Biochemist: The target is D-aminoacyl-tRNA deacylase from a Marinimicrobia bacterium: MILILQRCSEANVSVSNSIIGSINKGLVVFIGVEKDDNEKTVNQLVKKIINLRIFNDDNDRMNKSIIDIKGSVLAISQFTLCGDLRKGRRPSFIKSAGPKLAKFLYECFIDGLINQGVPVESGQFGAQMSIFLINEGPATFYLNSSEL

The starting minibinder is: HDDDDEDDYELTIEVDEGEVRLKLSFSPKTTFFKEALLFLLLLSDLLAANGGKKNIVVIQIPAMEAALEAMEEEQ

Backbone model:
């Protein structure tokens, strides 16, 4: 499972020009589900996210977790994160999960964060989406469950 | 050669009073999605380090069905 995390002060997701999810301070999380992923993979990444100290304390040091700041997650499913560009004219999605597994584990990821006390707003799985965020960087993070 | 059109993605940078706006639109044919997304976010991070302006990022993601159809047509 591949994640890209962006720290934000505000974010939302729109479908057909209608906002369907909105958060204040927290993370925008882009999620790519791989075919060998399972609920254990999800739980490992949930645990990693809630323990990451990537939010600034009063001294501008990254010492606080998303829980410490009472932050929220905007969860965006994006299967093209699993693209392999080493061969051919188009991305290879040999590693990408099919839509049913991808949707299931995306929902497991959302539920896993909620169960840990992190509020989650979500996009619409498989929809055309517009994501807006106010960047509270530098704080971009790439996570791959195979490296945990 | 295999991709001379501008359909993979489009990056726009706008600088106004009080804000910097980065917009990345992905097409269903995007071949560099992960790399382009990381580039956009890291560029925004760099511009945020210069302070004083609100750094807005807009990301437009195509529908999954359109991307899957584009992949099948490329066979």
């Amino acid at each position: 499972m591949i994640l890209i995390l962006q720290r934000c002060s505000e974010a939302n997701v729109s479908v057909s020009n209608s906002i369907i999810g909105s958060i204040n301070k927290g993370l925008v999380v882009f999620i790519g589900v791989e075919k060998d992923d399972n609920e254990k993979t999800v739980n490992q990444l949930v645990k990693k996210i809630i323990n990451l100290r990537i939010f600034n304390d009063d001294n501008d040091r990254m010492n606080k977790s998303i829980i410490d700041i009472k932050g929220s997650v905007l969860a965006i499913s994006q299967f093209t994160l699993c693209g392999d560009l080493r061969k051919g004219r188009r991305p290879s999605f040999i590693k990408s999960a099919g839509p049913k597994l991808a949707k299931f584990l995306y929902e497991c990821f959302i539920d896993g964060l909620i169960n840990q006390g992190v509020p989650v707003e979500s996009g619409q799985f498989g929809a055309q989406m517009s994501i807006f965020l106010i960047n509270e960087g530098p704080a971009t993070f790439y996570l791959n469950s195979s490296e945990l | 050669h295999d991709d001379d059109d501008e359909d993979d993605y489009e990056l726009t940078i706008e600088v106004d009073e009080g804000e910097v706006r980065l917009k990345l639109s992905f097409s269903p044919k995007t071949t560099f999605f992960k790399e382009a997304l990381l580039f956009l976010l890291l560029l925004s991070d760099l511009l945020a380090a210069n302070g004083g302006k609100k750094n807005i990022v807009v990301i437009q993601i195509p529908a999954m069905e359109a991307a899957l159809e584009a992949m099948e047509e490329e066979q």

Structural biologist: All the structures, and every verdict on whether binding rises, falls or holds, are computed rather than measured.

Biochemist: What is the net effect on binding of giving the binder N55V+Q60N?

Structural biologist: A predicted gain, so this candidate becomes the running best. Both positions lie on the binder's third strand. Val55 keeps the backbone pairing and packing that asparagine had with target Asn135. Gln60 only grazed the target, whereas the shorter Asn60 hydrogen bonds to its Ser130. That bond may help, as may valine's preference for strands, but their contributions cannot be separated.

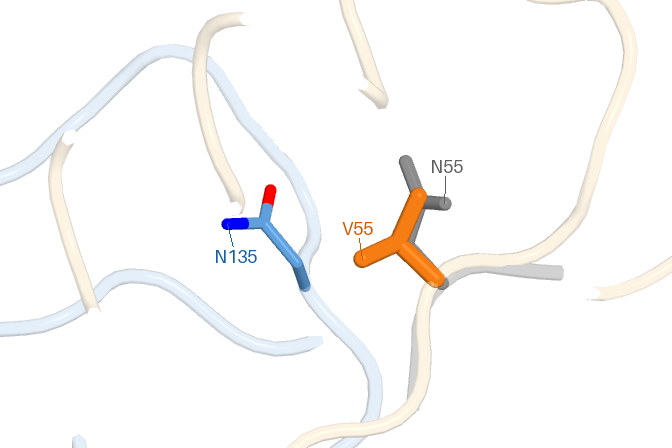
N55V beside target Asn135, with the old side chain gray, the new one orange and target residues blue. The close-ups each come from a single predicted structure, whose polar contacts are dashed; the text goes by what most predictions agree on, which may be fewer bonds.

Biochemist: What happens to binding when the running best carries K29R+L42R?

Structural biologist: It probably stays level, and neither mutation is kept. Binder loop position 29 makes no lasting contact with either residue. On the second helix, Arg42 packs against target Thr140, which leucine only brushed, while binder Lys34 loses a hydrogen bond to the backbone of target Gly83.

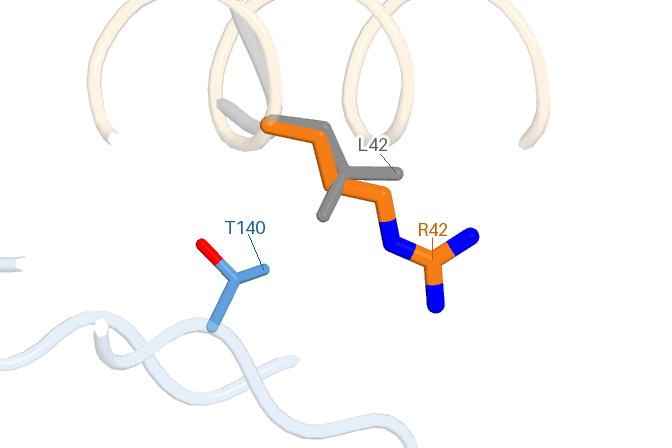
L42R near target Thr140.

Biochemist: Is binding enhanced by L41V+A49G?

Structural biologist: No, it is predicted to be diminished, so we drop both. Leu41, on the binder's second helix, rests against target Gln6 and Thr140; the shorter valine reaches only Thr140. Position 49 skims target Pro138 either way. Lost packing could explain it, though valine and glycine also suit helices less well than the residues they replace.

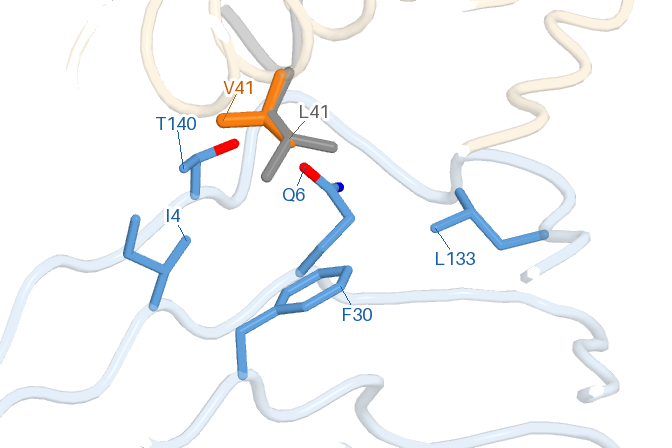
L41V among target Ile4, Gln6, Phe30, Leu133 and Thr140.

Biochemist: What is the net effect of S44D+M64I?

Structural biologist: A large predicted loss, and the running best stands. Met64, on the binder's third helix, nestles among target Phe79, Pro99, Phe125 and Gly126, and the branched isoleucine misses Pro99. Asp44 keeps serine's hydrogen bond to target Asn135, but puts a negative charge beside binder Asp45, which loses its bond to target Gln6. Either disturbance could be costly.

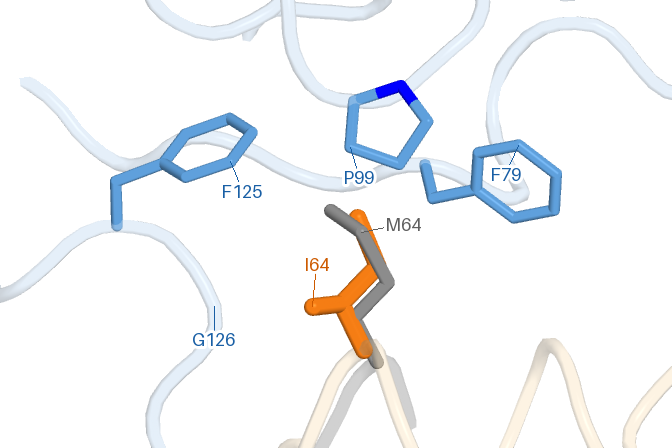
M64I with target Phe79, Pro99, Phe125 and Gly126.

Biochemist: What happens with L41M+M64F?

Structural biologist: Binding probably deteriorates, so both are discarded. Met41 retains leucine's contacts and adds target Phe30. Phe64, however, gives up target Phe125, and binder Met71 comes away from target Phe93. A rigid ring may fit here less comfortably than flexible methionine, although Met41 could share the blame.

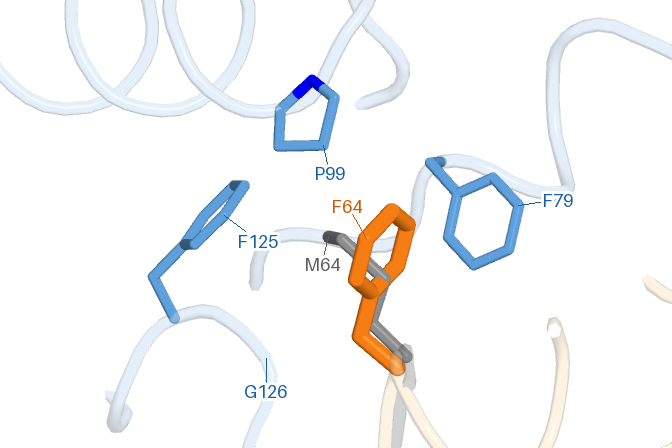
M64F with target Phe79, Pro99, Phe125 and Gly126.

Biochemist: Does F33Y+L42K enhance binding?

Structural biologist: No, it is essentially unaltered in the prediction, and we keep neither. On the binder's second helix, Phe33 lies against target Gln78, Thr80 and Leu81, while tyrosine retains only Thr80. Lys42 adds packing and a hydrogen bond to the backbone of target Thr140. The changes may offset each other, or both may matter little.

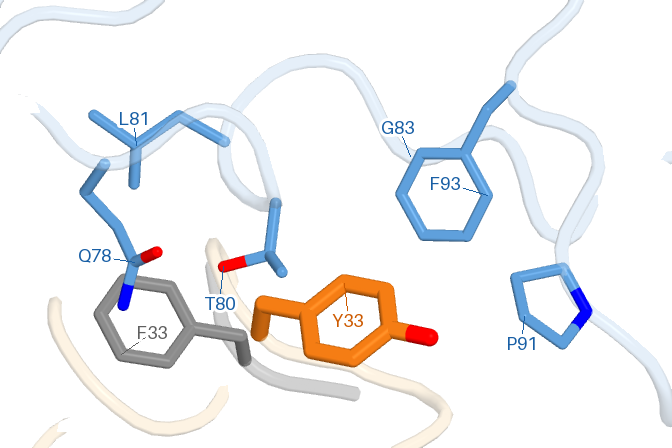
F33Y near target Gln78, Thr80 and Leu81.

Biochemist: What is the net effect of I59S+M64Y?

Structural biologist: A large computed loss, so neither goes forward. Binder Ile59 packs against target Phe30 and pairs its backbone with target Ile131. Small, polar serine loses both interactions, plausibly loosening the strand. Tyr64 gains a hydrogen bond to the backbone of target Ala97 but loses Phe125, and binder Asp45 again lets go of target Gln6.

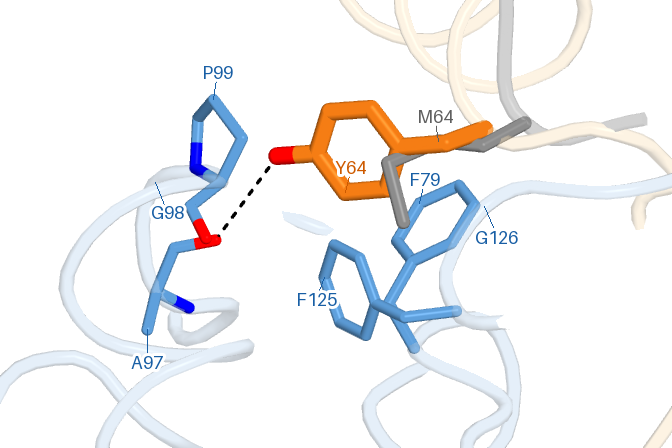
M64Y with target Phe79, Ala97, Pro99, Phe125 and Gly126.

Biochemist: What happens to binding with L42D+A63P?

Structural biologist: It probably holds steady, leaving the running best unchanged. Asp42, like leucine, hardly reaches target Thr140. Pro63, in the loop before the binder's third helix, leans on target Gln128 as alanine did. Position 42 appears to tolerate either charge, which suits a spot at the interface's edge.

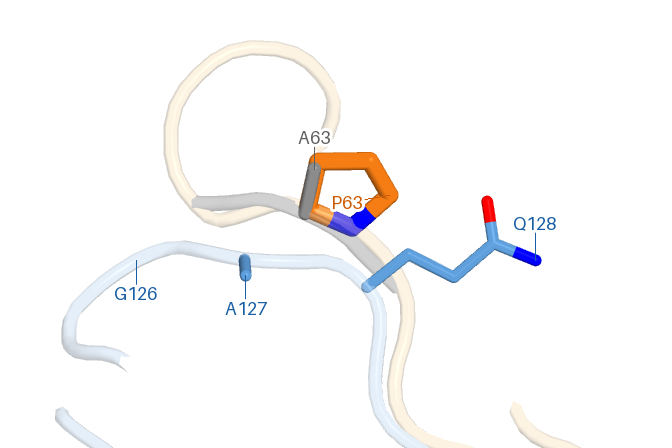
A63P beside target Gly126, Ala127 and Gln128.

Biochemist: Is binding enhanced by T31F+L37W?

Structural biologist: No, the prediction is weaker binding, and both are dropped. In the binder's loop, Phe31 trades threonine's contact with target Pro91 for Thr80 and Phe93. On the second helix, Trp37 keeps target Phe30 but exchanges Ile4 for Gln78 and Leu81. Binder Phe33 shifts off target Gln78 and Thr80, suggesting that the bulky rings crowd their neighbor.

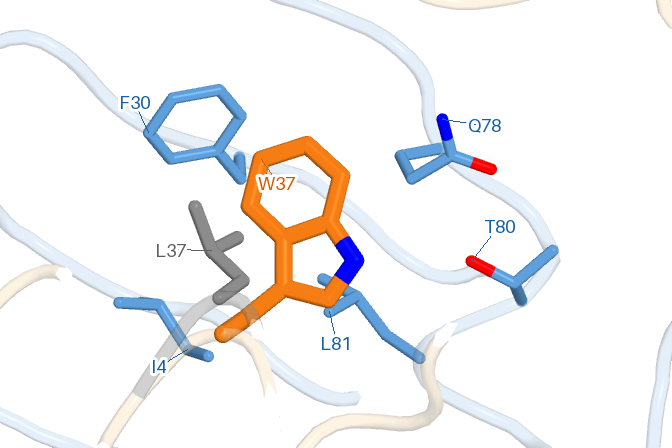
L37W among target Ile4, Phe30, Gln78, Thr80 and Leu81.

Biochemist: What is the net effect of K34R+L42R+A63P+M71I?

Structural biologist: None is predicted, so these are left behind. Arg34, on the binder's second helix, keeps lysine's contacts with target Leu81, Gly83 and Tyr142 and adds a hydrogen bond to the Leu81 backbone. Arg42 and Pro63 behave as before, and Ile71 covers target Phe79 and Phe93 as methionine did. An extra hydrogen bond need not pay, perhaps because water competes for it.

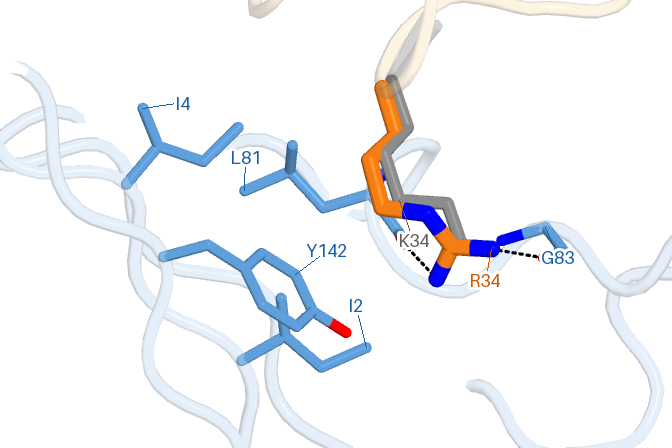
K34R near target Leu81, Gly83 and Tyr142.

Biochemist: What happens when the binder carries S44M+D45E?

Structural biologist: Binding probably weakens, and we retain neither. Binder Asp45 hydrogen bonds to target Gln6, Asn135 and Thr140, and to the backbone of Ala139 and Thr140. The longer glutamate loses Gln6 and Asn135. Met44 packs against those residues but cannot replace serine's hydrogen bond to Asn135. This polar patch seems to favor short, precisely placed partners.

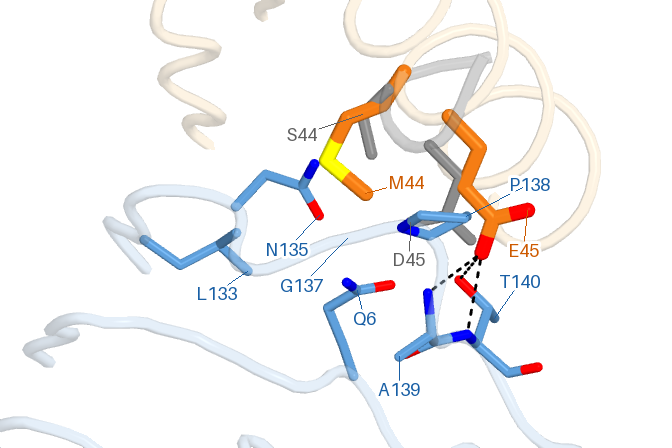
S44M+D45E facing target Gln6, Asn135, Pro138, Ala139 and Thr140.

Biochemist: Does V20A+K54R+N60K+E74A enhance binding?

Structural biologist: No, modelled binding is about the same, so the running best stays. Binder position 20 has no stable target contact. Arg54 still packs on target Ile134, and Ala74 keeps a backbone hydrogen bond to target Arg90. Lys60 touches target Ser130 without asparagine's hydrogen bond, suggesting that this bond is dispensable, at least in this combination.

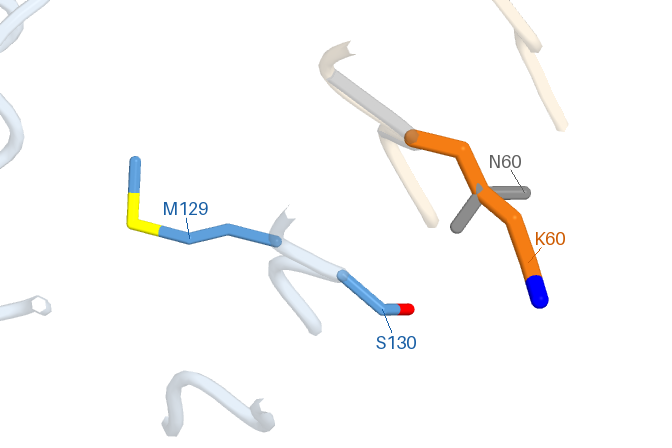
N60K beside target Met129 and Ser130.

Biochemist: What is the net effect of T31I+F32V+K34Y+A63W?

Structural biologist: A predicted loss, and all are set aside. Ile31 adds contact with target Phe93, Val32 still meets Leu85, and Trp63 adds packing on Ala127 and a hydrogen bond to Gln128. Tyr34 loses lysine's bond to target Gly83, but that bond has vanished before without an overall penalty. The contacts offer no clear explanation.

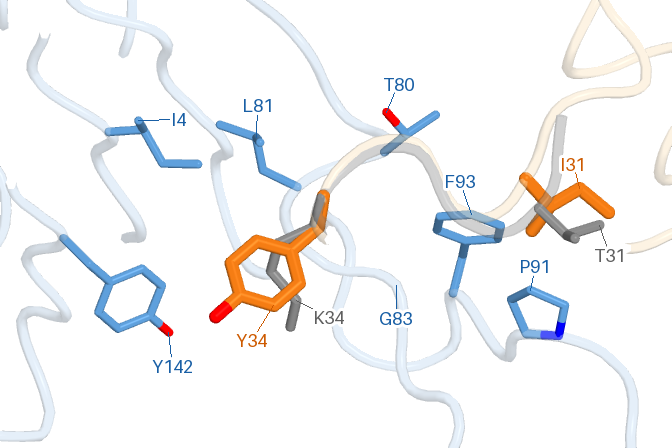
T31I+K34Y near target Leu81, Gly83, Pro91, Phe93 and Tyr142.

Biochemist: What happens to binding with E35L+V57R?

Structural biologist: It probably deteriorates sharply, so neither is kept. In the running best, binder Glu35 touches target Leu85, while Val57 pairs with the backbone of target Leu133 and packs against it. This candidate yields no reliable bound arrangement, so its contacts are unknown. A long, charged arginine may disrupt that hydrophobic strand contact, but Leu35 cannot be excluded as a cause.

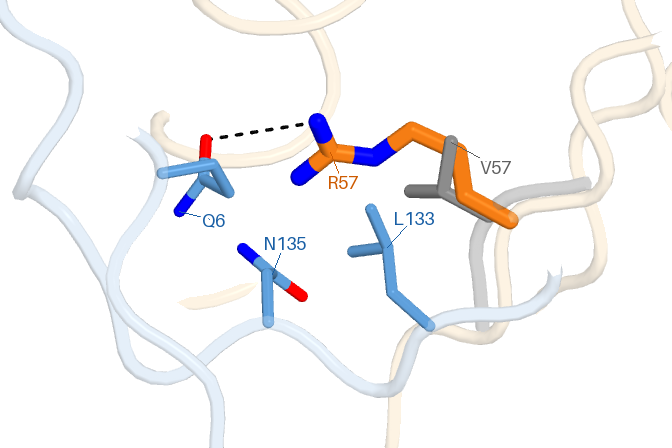
V57R with target Gln6, Leu133 and Asn135.

Biochemist: Is binding enhanced by L41Y+V57M+N60M+M64Y?

Structural biologist: No, it is predicted to be greatly diminished, and the set is dropped. Tyr41 additionally reaches target Ile4, and Met57 reaches Asn135. However, Met60 loses the hydrogen bond to target Ser130, Tyr64 loses Phe125, and binder Asp45 loses its bond to Gln6. Larger side chains may be unsettling a close fit.

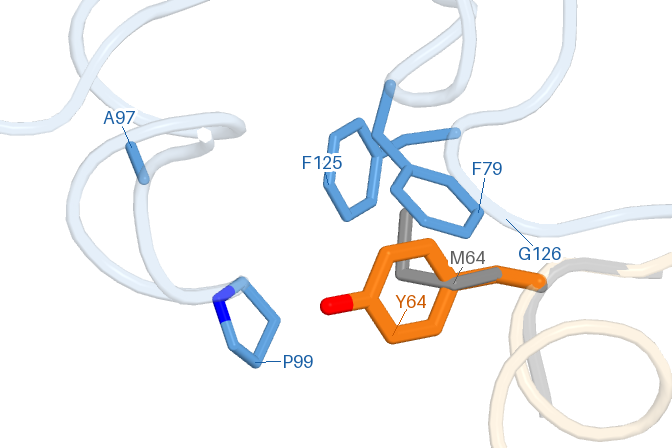
M64Y among target Phe79, Ala97, Pro99, Phe125 and Gly126.

Biochemist: What is the net effect of A48K+V58I+A67Q+L68M?

Structural biologist: A predicted gain, making this the running best. On the binder's third helix, Gln67 keeps alanine's contact with target Phe79 and adds a hydrogen bond to Gln78, while Met68 extends leucine's packing on Phe79 to Pro99. Lys48 rests against target Asn135, which alanine scarcely reached, and Ile58 remains as peripheral as valine. Fuller coverage around Phe79 is a plausible reason, though no mutation is isolated.

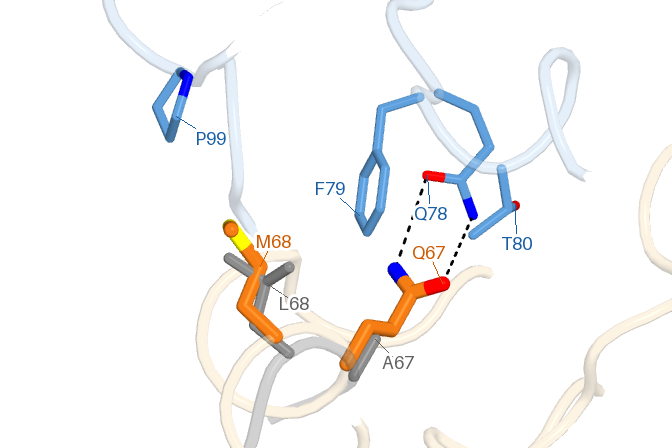
A67Q+L68M near target Gln78, Phe79, Thr80 and Pro99.

Biochemist: Which design comes out best overall?

Structural biologist: That last candidate, which carries A48K+N55V+V58I+Q60N+A67Q+L68M. It has a confidently modelled interface and is predicted to bind far better than the start: HDDDDEDDYELTIEVDEGEVRLKLSFSPKTTFFKEALLFLLLLSDLLKANGGKKVIVIINIPAMEAQMEAMEEEQ

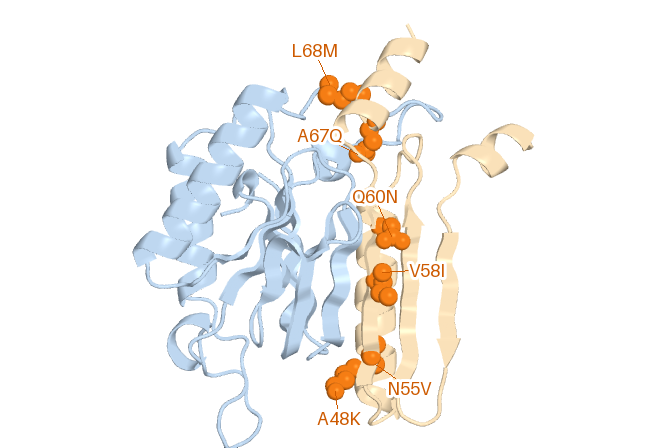
The final complex, with the target pale blue, the binder pale orange and side chains that differ from the start as orange spheres.

Biochemist: So what does this target want from a binder?

Structural biologist: The predictions favor a strand paired with the target's Met129 to Asn135 stretch, with branched hydrophobic residues at binder positions 57 and 59. On the second helix, they favor Leu37 and Leu41 against target Ile4, Phe30 and Thr140, with short, polar Ser44 and Asp45 serving the patch around target Gln6 and Asn135. On the third, they favor flexible Met64 among target Phe79, Pro99 and Phe125, supported by Gln67 and Met68. Binder position 42 is permissive, and 63 accepts proline.

Although most evidence comes from combined mutations, the predictions argue against rings at binder positions 31, 37 and 64, resizing Leu41, lengthening Asp45, and charged or polar replacements at 57 and 59. They favor extending contacts at the margins while preserving the fit at the center.